Q: What is the target?

A: It is a VOC domain-containing protein from Pseudomonas, or possibly one domain of it.

Q: Where does the binder, an 80-residue minibinder, sit on it? Here are the sequences.

Target: MSTRIFVNLPVKDLDRSMAFYERLDFELDLRFTNDSSACLEIADGLYLMLLTEARFRERIGGPSCDAQRSSEVLVSLALDSHQEVDKLLNKAVAAGARVHGEPQDHDFLHARTFRDPDGHLWELVHQYPDVV

Starting binder: GKLVYVSGIPIIVDTEEEAREAAEELYKVVFKAPSLQAQRRLLIKLQKRMGKLSNEELNASTPEGKQKFLEILEEVAKEQ

Structure prediction before any mutation:
Amino acid sequence: MSTRIFVNLPVKDLDRSMAFYERLDFELDLRFTNDSSACLEIADGLYLMLLTEARFRERIGGPSCDAQRSSEVLVSLALDSHQEVDKLLNKAVAAGARVHGEPQDHDFLHARTFRDPDGHLWELVHQYPDVV
Amino acid sequence: GKLVYVSGIPIIVDTEEEAREAAEELYKVVFKAPSLQAQRRLLIKLQKRMGKLSNEELNASTPEGKQKFLEILEEVAKEQ
């Protein structure tokens, strides 16, 4: 058994968020999905837990931040090529994401950033192989 | 038989293989639904439906319990 990661995000509308991430081709994980949460698999061992705001606050035992107002976390996905970065960004924008900031185009990496419907910040990055 | 939860659905099985077989049948039904929301809605319905059954009805190690499980999967899928 290897270590896995579950990124837990509060959302205002669970169905809206599920529809958004479906357009990014994330898949439902039935093992952790119920009436107040949806678990989406990004890739093997990489999971996104979408929680209603009430469920999220219950889980953390306190108030939650409003991602439309400020950001506490940036979730970065490292992808196999700059084409995969642009492809996933285009899916996100088509699904209603807001592009955030300027493209990062350097000899050593390509990166794009977007906000999901609740304002959660995602970075898509490809680091080119080192030439030494 | 031991009570286990397959994606939040209670079933009583004798072996790990029986639990895996139940999971396979569940996945076949749920993932036919056309969207993530439909898949989640179907799963929740199954969790509630199976949660109301007696231990005899939950026993997937018997032909009767296995048949009951498959019937419920089909019934809930048709309600979509």
């Amino acid at each position: 058994m290897s270590t896995r990661i579950f990124v837990n995000l509060p959302v205002k509308d669970l169905d809206r968020s599920m529809a958004f991430y479906e357009r990014l081709d994330f898949e439902l994980d039935l093992r952790f999905t119920n009436d107040s949460s949806a678990c989406l698999e990004i890739a093997d061992g990489l999971y996104l837990m979408l929680l209603t705001e009430a469920r999220f606050r219950e889980r953390i035992g306190g108030p939650s931040c409003d991602a439309q107002r400020s950001s506490e976390v940036l979730v970065s996905l490292a992808l196999d090529s700059h084409q995969e970065v642009d492809k996933l960004l285009n899916k996100a924008v088509a699904a209603g994401a807001r592009v955030h900031g300027e493209p990062q185009d350097h000899d050593f990496l390509h990166a794009r950033t977007f906000r999901d419907p609740d304002g959660h910040l995602w970075e898509l990055v490809h680091q080119y192989p080192d030439v030494v | 038989g031991k009570l286990v939860y397959v994606s939040g659905i209670p079933i009583i099985v004798d072996t790990e293989e029986e639990a895996r077989e139940a999971a396979e049948e569940l996945y076949k039904v749920v993932f036919k639904a056309p969207s993530l929301q439909a898949q989640r809605r179907l799963l929740i319905k199954l969790q509630k439906r199976m949660g109301k059954l007696s231990n005899e009805e939950l026993n997937a190690s018997t032909p009767e319990g296995k048949q009951k499980f498959l019937e419920i999967l089909e019934e809930v899928a048709k309600e979509q």

A: The site includes the target's helical Asp15, Met18 and Glu22, and a loop stretch with Leu30, Thr33, Asn34 and Asp35. The binder faces it mainly with its first two helices. All structures and binding changes here are computed predictions, not observations.

Q: The first trial is R40N. Arg40, in the binder's second helix, forms a salt bridge with target Asp15, hydrogen-bonds to the backbone of Asn34 and Asp35, and touches Leu14, Met18 and Thr33. What happens?

A: Computed binding goes down sharply, and the binder has no reliable placement. Asparagine probably lacks the reach and charge to link those residues.

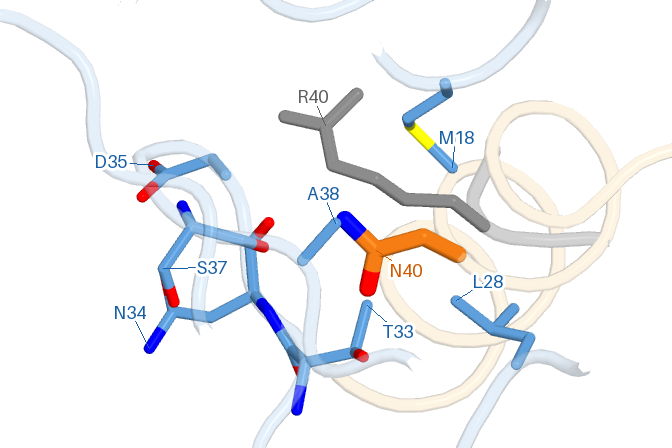
R40N overlaid on the earlier pose near target Met18, Asn34 and Asp35, with the old side chain gray, the new orange and target residues blue. Only one of the repeated predictions is pictured each time, with dashes for its possible hydrogen bonds; the discussion ignores those that don't recur across predictions.

Q: What about L36R+Q37Y+R40W? Besides Arg40, this replaces the same helix's Leu36, which touches target Glu22 and bonds to it through its own backbone, and Gln37, which hydrogen-bonds to target Asp15's backbone.

A: The combination is predicted to be very damaging, leaving the pose uncertain. Tryptophan cannot form Arg40's salt bridge, though any of the mutations could contribute.

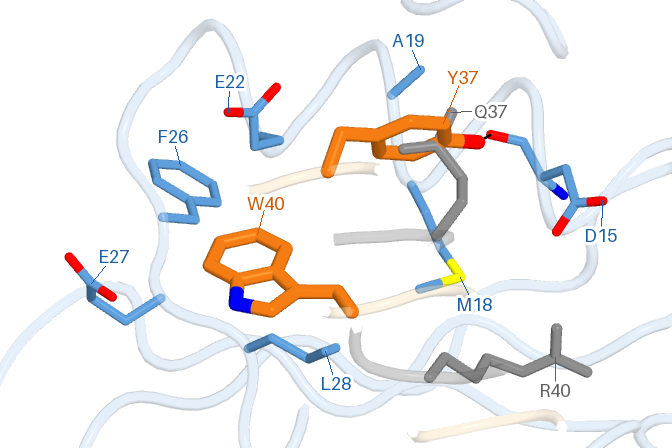
R40W and Q37Y near target Asp15, Met18 and Glu22.

Q: P34L+L36M+R40Q again replaces Leu36 and Arg40, along with a binder loop proline that grazes target Glu22. How does it fare?

A: It comes out far behind in the prediction, without a dependable pose. Glutamine can donate hydrogen bonds but lacks arginine's charge, which is one plausible cause.

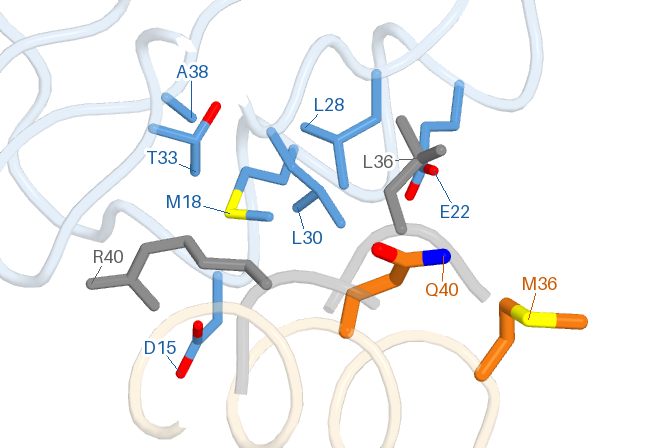
R40Q and L36M near target Asp15, Met18 and Glu22.

Q: And Y27D? Tyr27, in the binder's first helix, rests against target Leu30.

A: It is predicted to strengthen binding and is carried into the parent sequence, the best design so far. Asp27 only brushes Leu30, so the ring seems dispensable, but the contacts don't explain the gain.

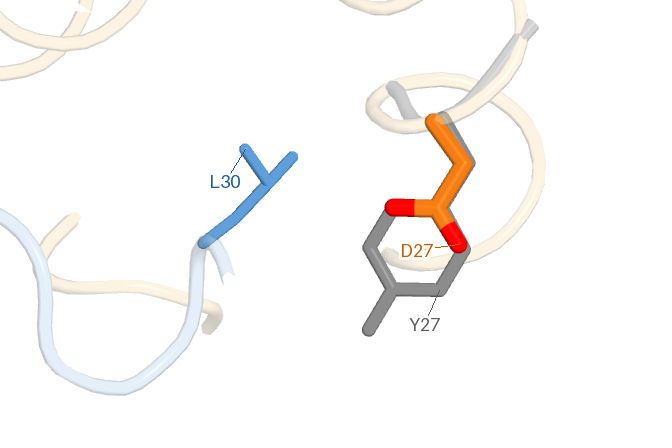
Y27D beside target Leu30.

Q: What does R40G do? In this parent, Arg40 touches target Met18 and Thr33 and bonds to the backbone of Asn34 and Asp35.

A: It is expected to hurt badly, and no trustworthy pose emerges. Glycine removes the side chain making those contacts and may also loosen the helix.

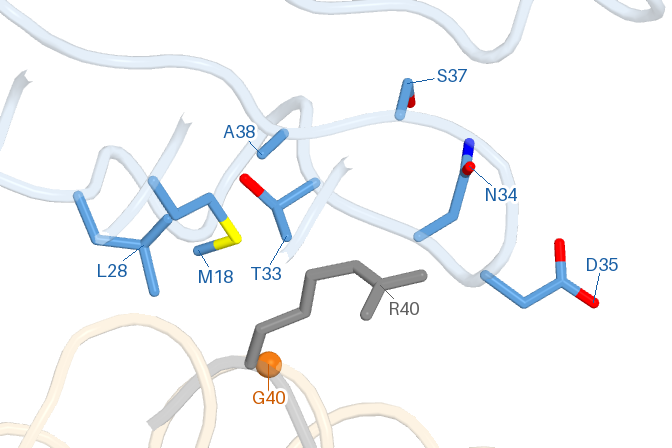
R40G overlaid on the earlier pose near target Met18, Asn34 and Asp35.

Q: How about F31R, where the first helix's Phe31 lies against target Leu30?

A: It is predicted to be tolerated, with no clear change, so the parent stays. Arg31 trades that contact for a hydrogen bond to target Leu28's backbone. Binder Gln37 regains its bond to target Asp15, while binder Leu36 loses a contact with target Met18. These shifts may cancel.

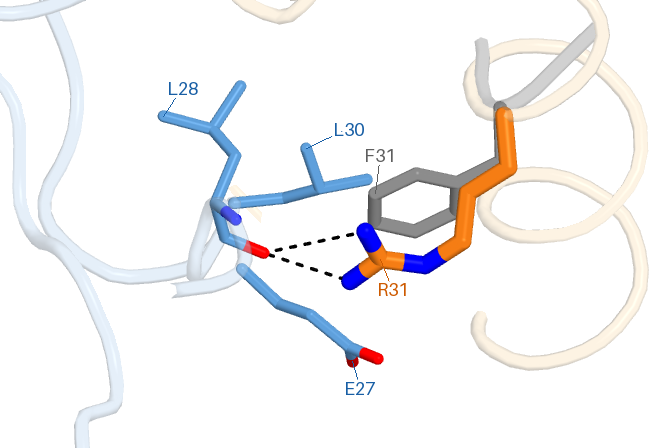
F31R near target Leu28 and Leu30.

Q: Next is K2R+S35T+Q37V. The binder's Lys2, in a strand, has no lasting target contact, its loop residue Ser35 grazes target Glu22, and Gln37 touches target Asp15. What is the result?

A: Computed binding goes up, and all three mutations are kept. The new residues make much the same contacts, while binder Leu36 loses touch with target Met18. That doesn't explain the gain, and this trial cannot separate the mutations.

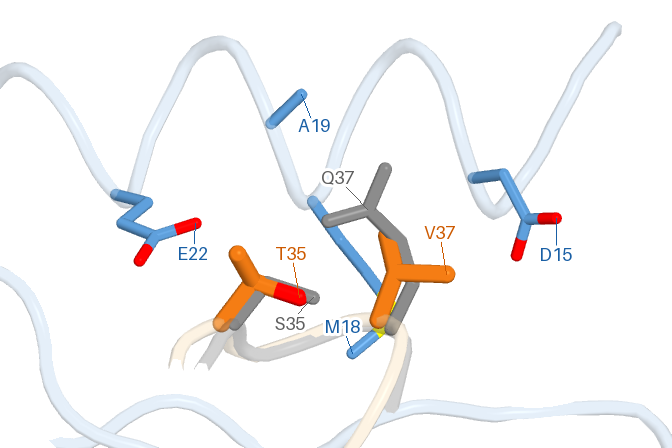
Q37V and S35T near target Asp15 and Glu22.

Q: What of R40I+I44Y? Arg40 links target Asp15 to the loop backbone, and Ile44, a helical turn along, lies against target Asn34 and Asp35.

A: The pair is predicted to weaken binding greatly, with no settled pose. Isoleucine cannot make arginine's polar bonds, and tyrosine may crowd the loop.

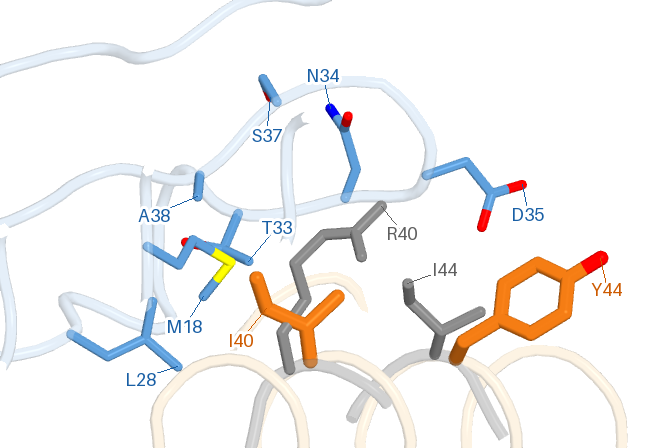
R40I and I44Y overlaid on the earlier pose near target Thr33, Asn34 and Asp35.

Q: In V30A+Q47M, the first helix's Val30 touches target Leu30, and the second helix's Gln47 hydrogen-bonds to target Thr33's backbone. How do they do?

A: Together they are predicted to be severely damaging, and the placement becomes unreliable. Alanine offers less nonpolar surface, and methionine cannot donate that bond; either loss could matter.

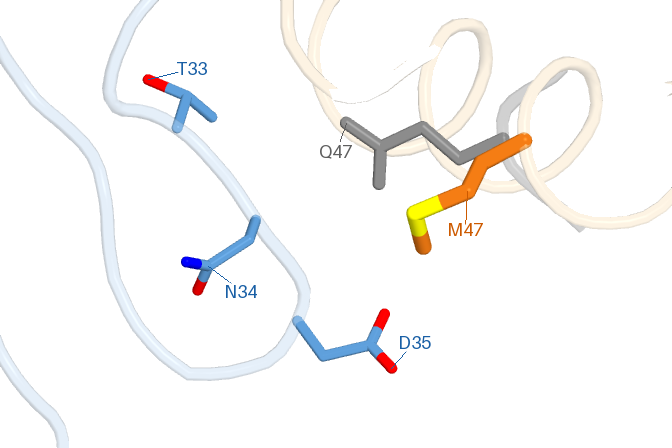
Q47M overlaid on the earlier pose near target Thr33 and Asn34.

Q: And E25D? Glu25, in the binder's first helix, makes no consistent target contact.

A: Computed binding stays about level, and the parent is unchanged. Asp25 keeps the charge and also stays clear of the target, which probably explains it.

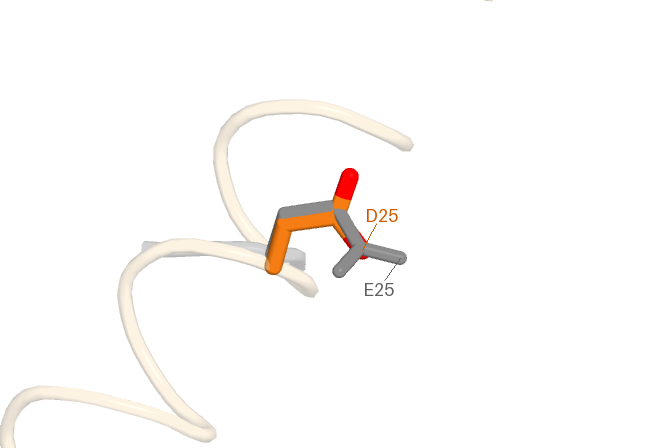
E25D, with no target residue close enough to be drawn.

Q: What about L36A+R41M? Leu36 meets target Glu22, and Arg41, also in the second helix, forms a salt bridge with target Asp15.

A: This comes out well behind in the prediction, by a large margin. Ala36 keeps the backbone bond to Glu22 but now rests against target Leu28, and Met41 makes no lasting contact. The lost salt bridge is a likely cause, though the smaller Ala36 may contribute.

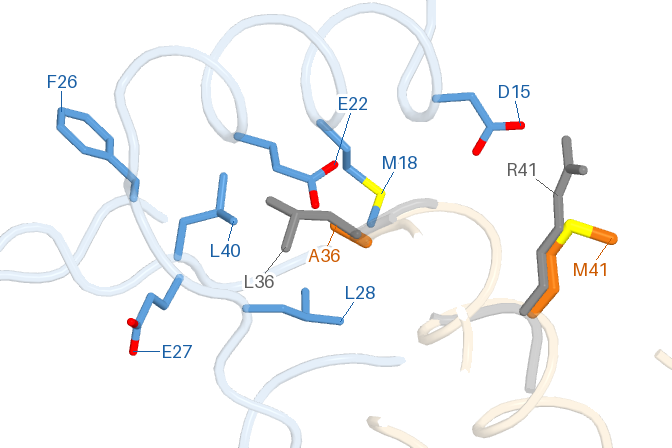
L36A and R41M near target Asp15, Glu22 and Leu28.

Q: I44V shortens the binder side chain lying against target Asn34 and Asp35. What follows?

A: It is expected to help and joins the parent sequence. Val44 keeps those contacts, and binder Gln47 now touches target Asn34. The smaller side chain may let the helix settle closer to the loop.

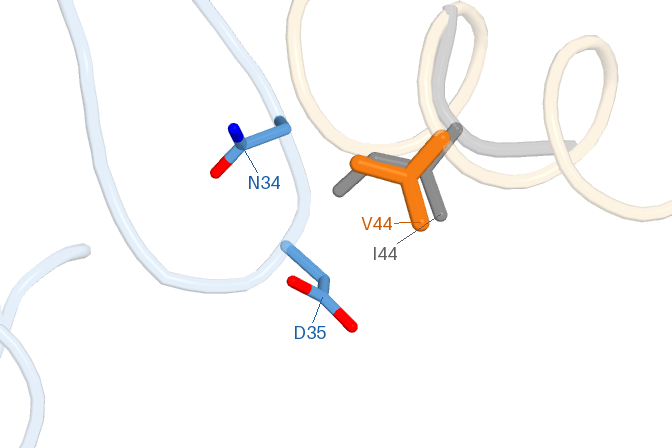
I44V beside target Asn34 and Asp35.

Q: Now F31R+I72T. Phe31 still touches target Leu30, while Ile72, in the binder's third helix, has no regular target contact. What is the outcome?

A: The pair is predicted to be advantageous, and both are carried forward. Arg31 bonds to target Leu28's backbone and this time also touches Leu30, though binder Leu26 no longer does. Thr72 stays off the interface. Arg31's combined role may help, but F31R alone was neutral in an earlier parent, so the credit is unclear.

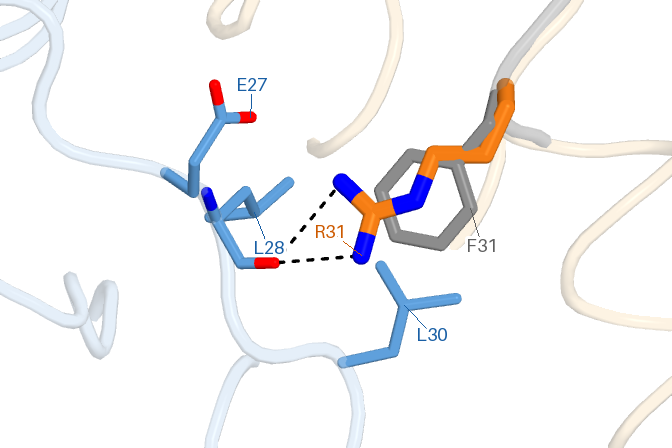
F31R near target Leu28 and Leu30.

Q: R31N+R40A replaces the binder arginine that meets target Leu28 and Leu30, and the one bridging target Asp15 and the loop backbone. How does it go?

A: Computed binding goes down steeply, with no credible pose. Both replacements are probably too short for those bonds, and the result fits the other Arg40 substitutions.

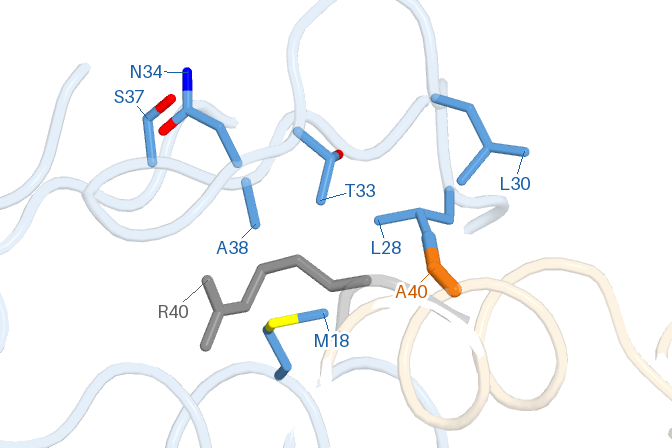
R40A near target Met18, Thr33 and Asn34.

Q: What does V37Q do, restoring glutamine where binder Val37 touches target Asp15?

A: It is predicted to weaken binding, so valine stays. Gln37 also touches Asp15, leaving the contacts no guide to the cause. The reversal does suggest that Val37 contributed to the earlier triple mutant's gain.

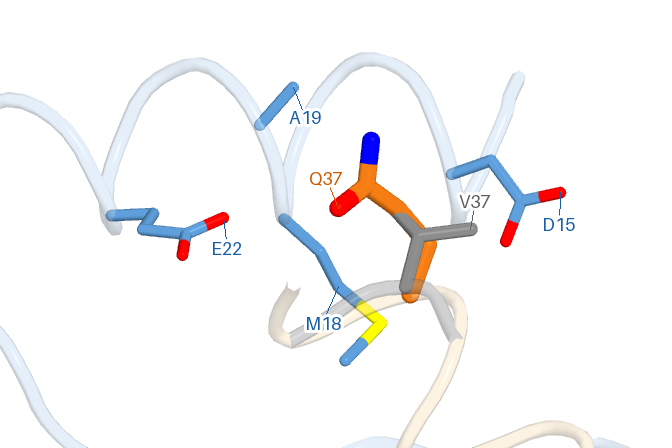
V37Q near target Asp15 and Ala19.

Q: And L43I+K48I, both in the second helix? Leu43 nestles against target Leu30 and Thr33, while Lys48 skims target Asp35.

A: These are expected to hurt considerably. Ile43 loses Leu30 and only grazes Thr33, Ile48 makes no persistent contact, and binder Gln47 loses target Asn34. Isoleucine's branching near the backbone may fit poorly at 43, and losing a positive charge near Asp35 could add to that.

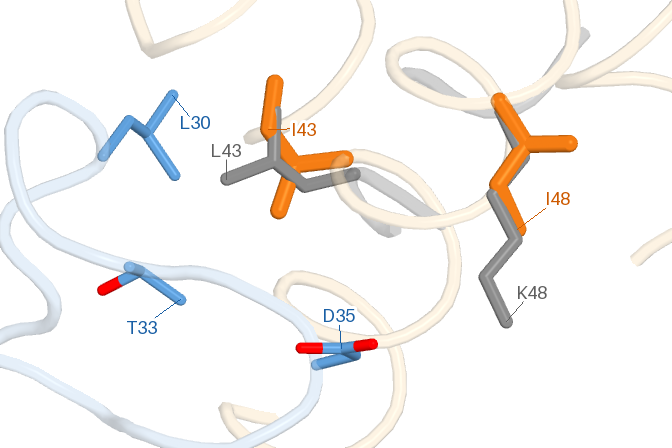
L43I and K48I near target Leu30, Thr33 and Asp35.

Q: What about L36E+R41F+K48A? The binder's Leu36 meets target Glu22, Arg41 pairs with target Asp15, and Lys48 lightly touches target Asp35.

A: The set is predicted to weaken binding drastically, and the pose is indeterminate. It adds a negative charge and removes positive ones opposite an acidic surface, so unfavorable electrostatics is a plausible cause.

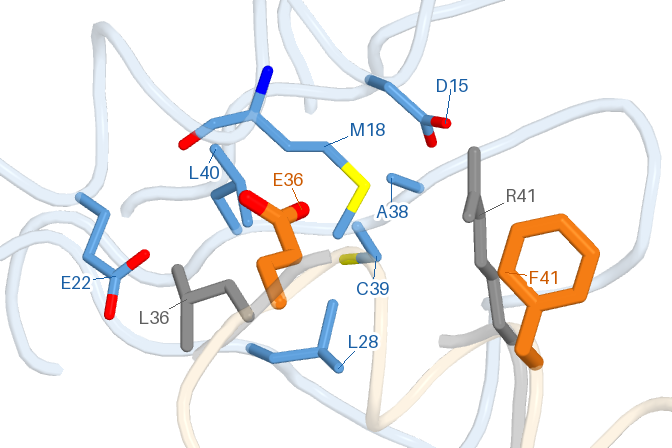
L36E and R41F overlaid on the earlier pose near target Asp15, Met18 and Glu22.

Q: Which design is best overall?

A: The one carrying K2R+Y27D+F31R+S35T+Q37V+I44V+I72T. It comes out far ahead of the start in the prediction, with a confidently modelled interface.

Final binder: GRLVYVSGIPIIVDTEEEAREAAEELDKVVRKAPTLVAQRRLLVKLQKRMGKLSNEELNASTPEGKQKFLETLEEVAKEQ

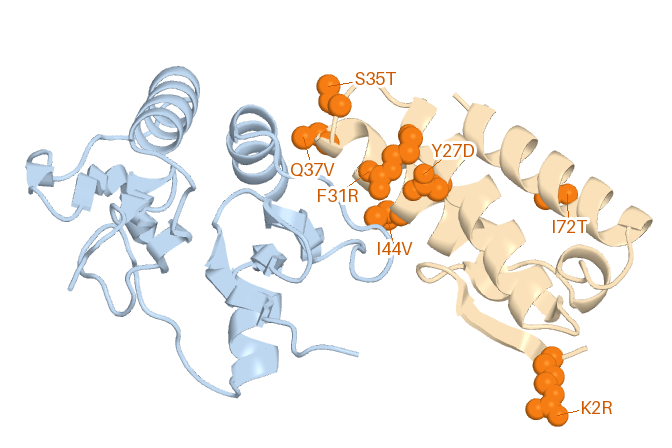
The final complex, with the target pale blue, the binder pale orange and side chains that differ from the start as orange spheres.

Q: What does this target want from a binder?

A: The predictions most clearly favor arginine at binder position 40, long and charged enough to join target Asp15 to the backbone of Asn34 and Asp35. Every variant replacing it loses a reliable pose. They also favor compact valines at 37, beside target Asp15, and at 44, against the target loop.

Other preferences rest on combined mutations and are less certain. Around target Leu30, the favored binder has nonpolar Val30 and Leu43, with Arg31 reaching the neighboring backbone; no aromatic ring seems necessary at 27 or 31. It also keeps Leu36 against target Glu22, positive Arg41 opposite target Asp15, and Gln47 as a hydrogen-bond donor to target Thr33. The predictions argue against replacing Arg40 and, more tentatively, against disturbing the packing around target Leu30 or making the second helix less positive where it faces the target's acidic residues.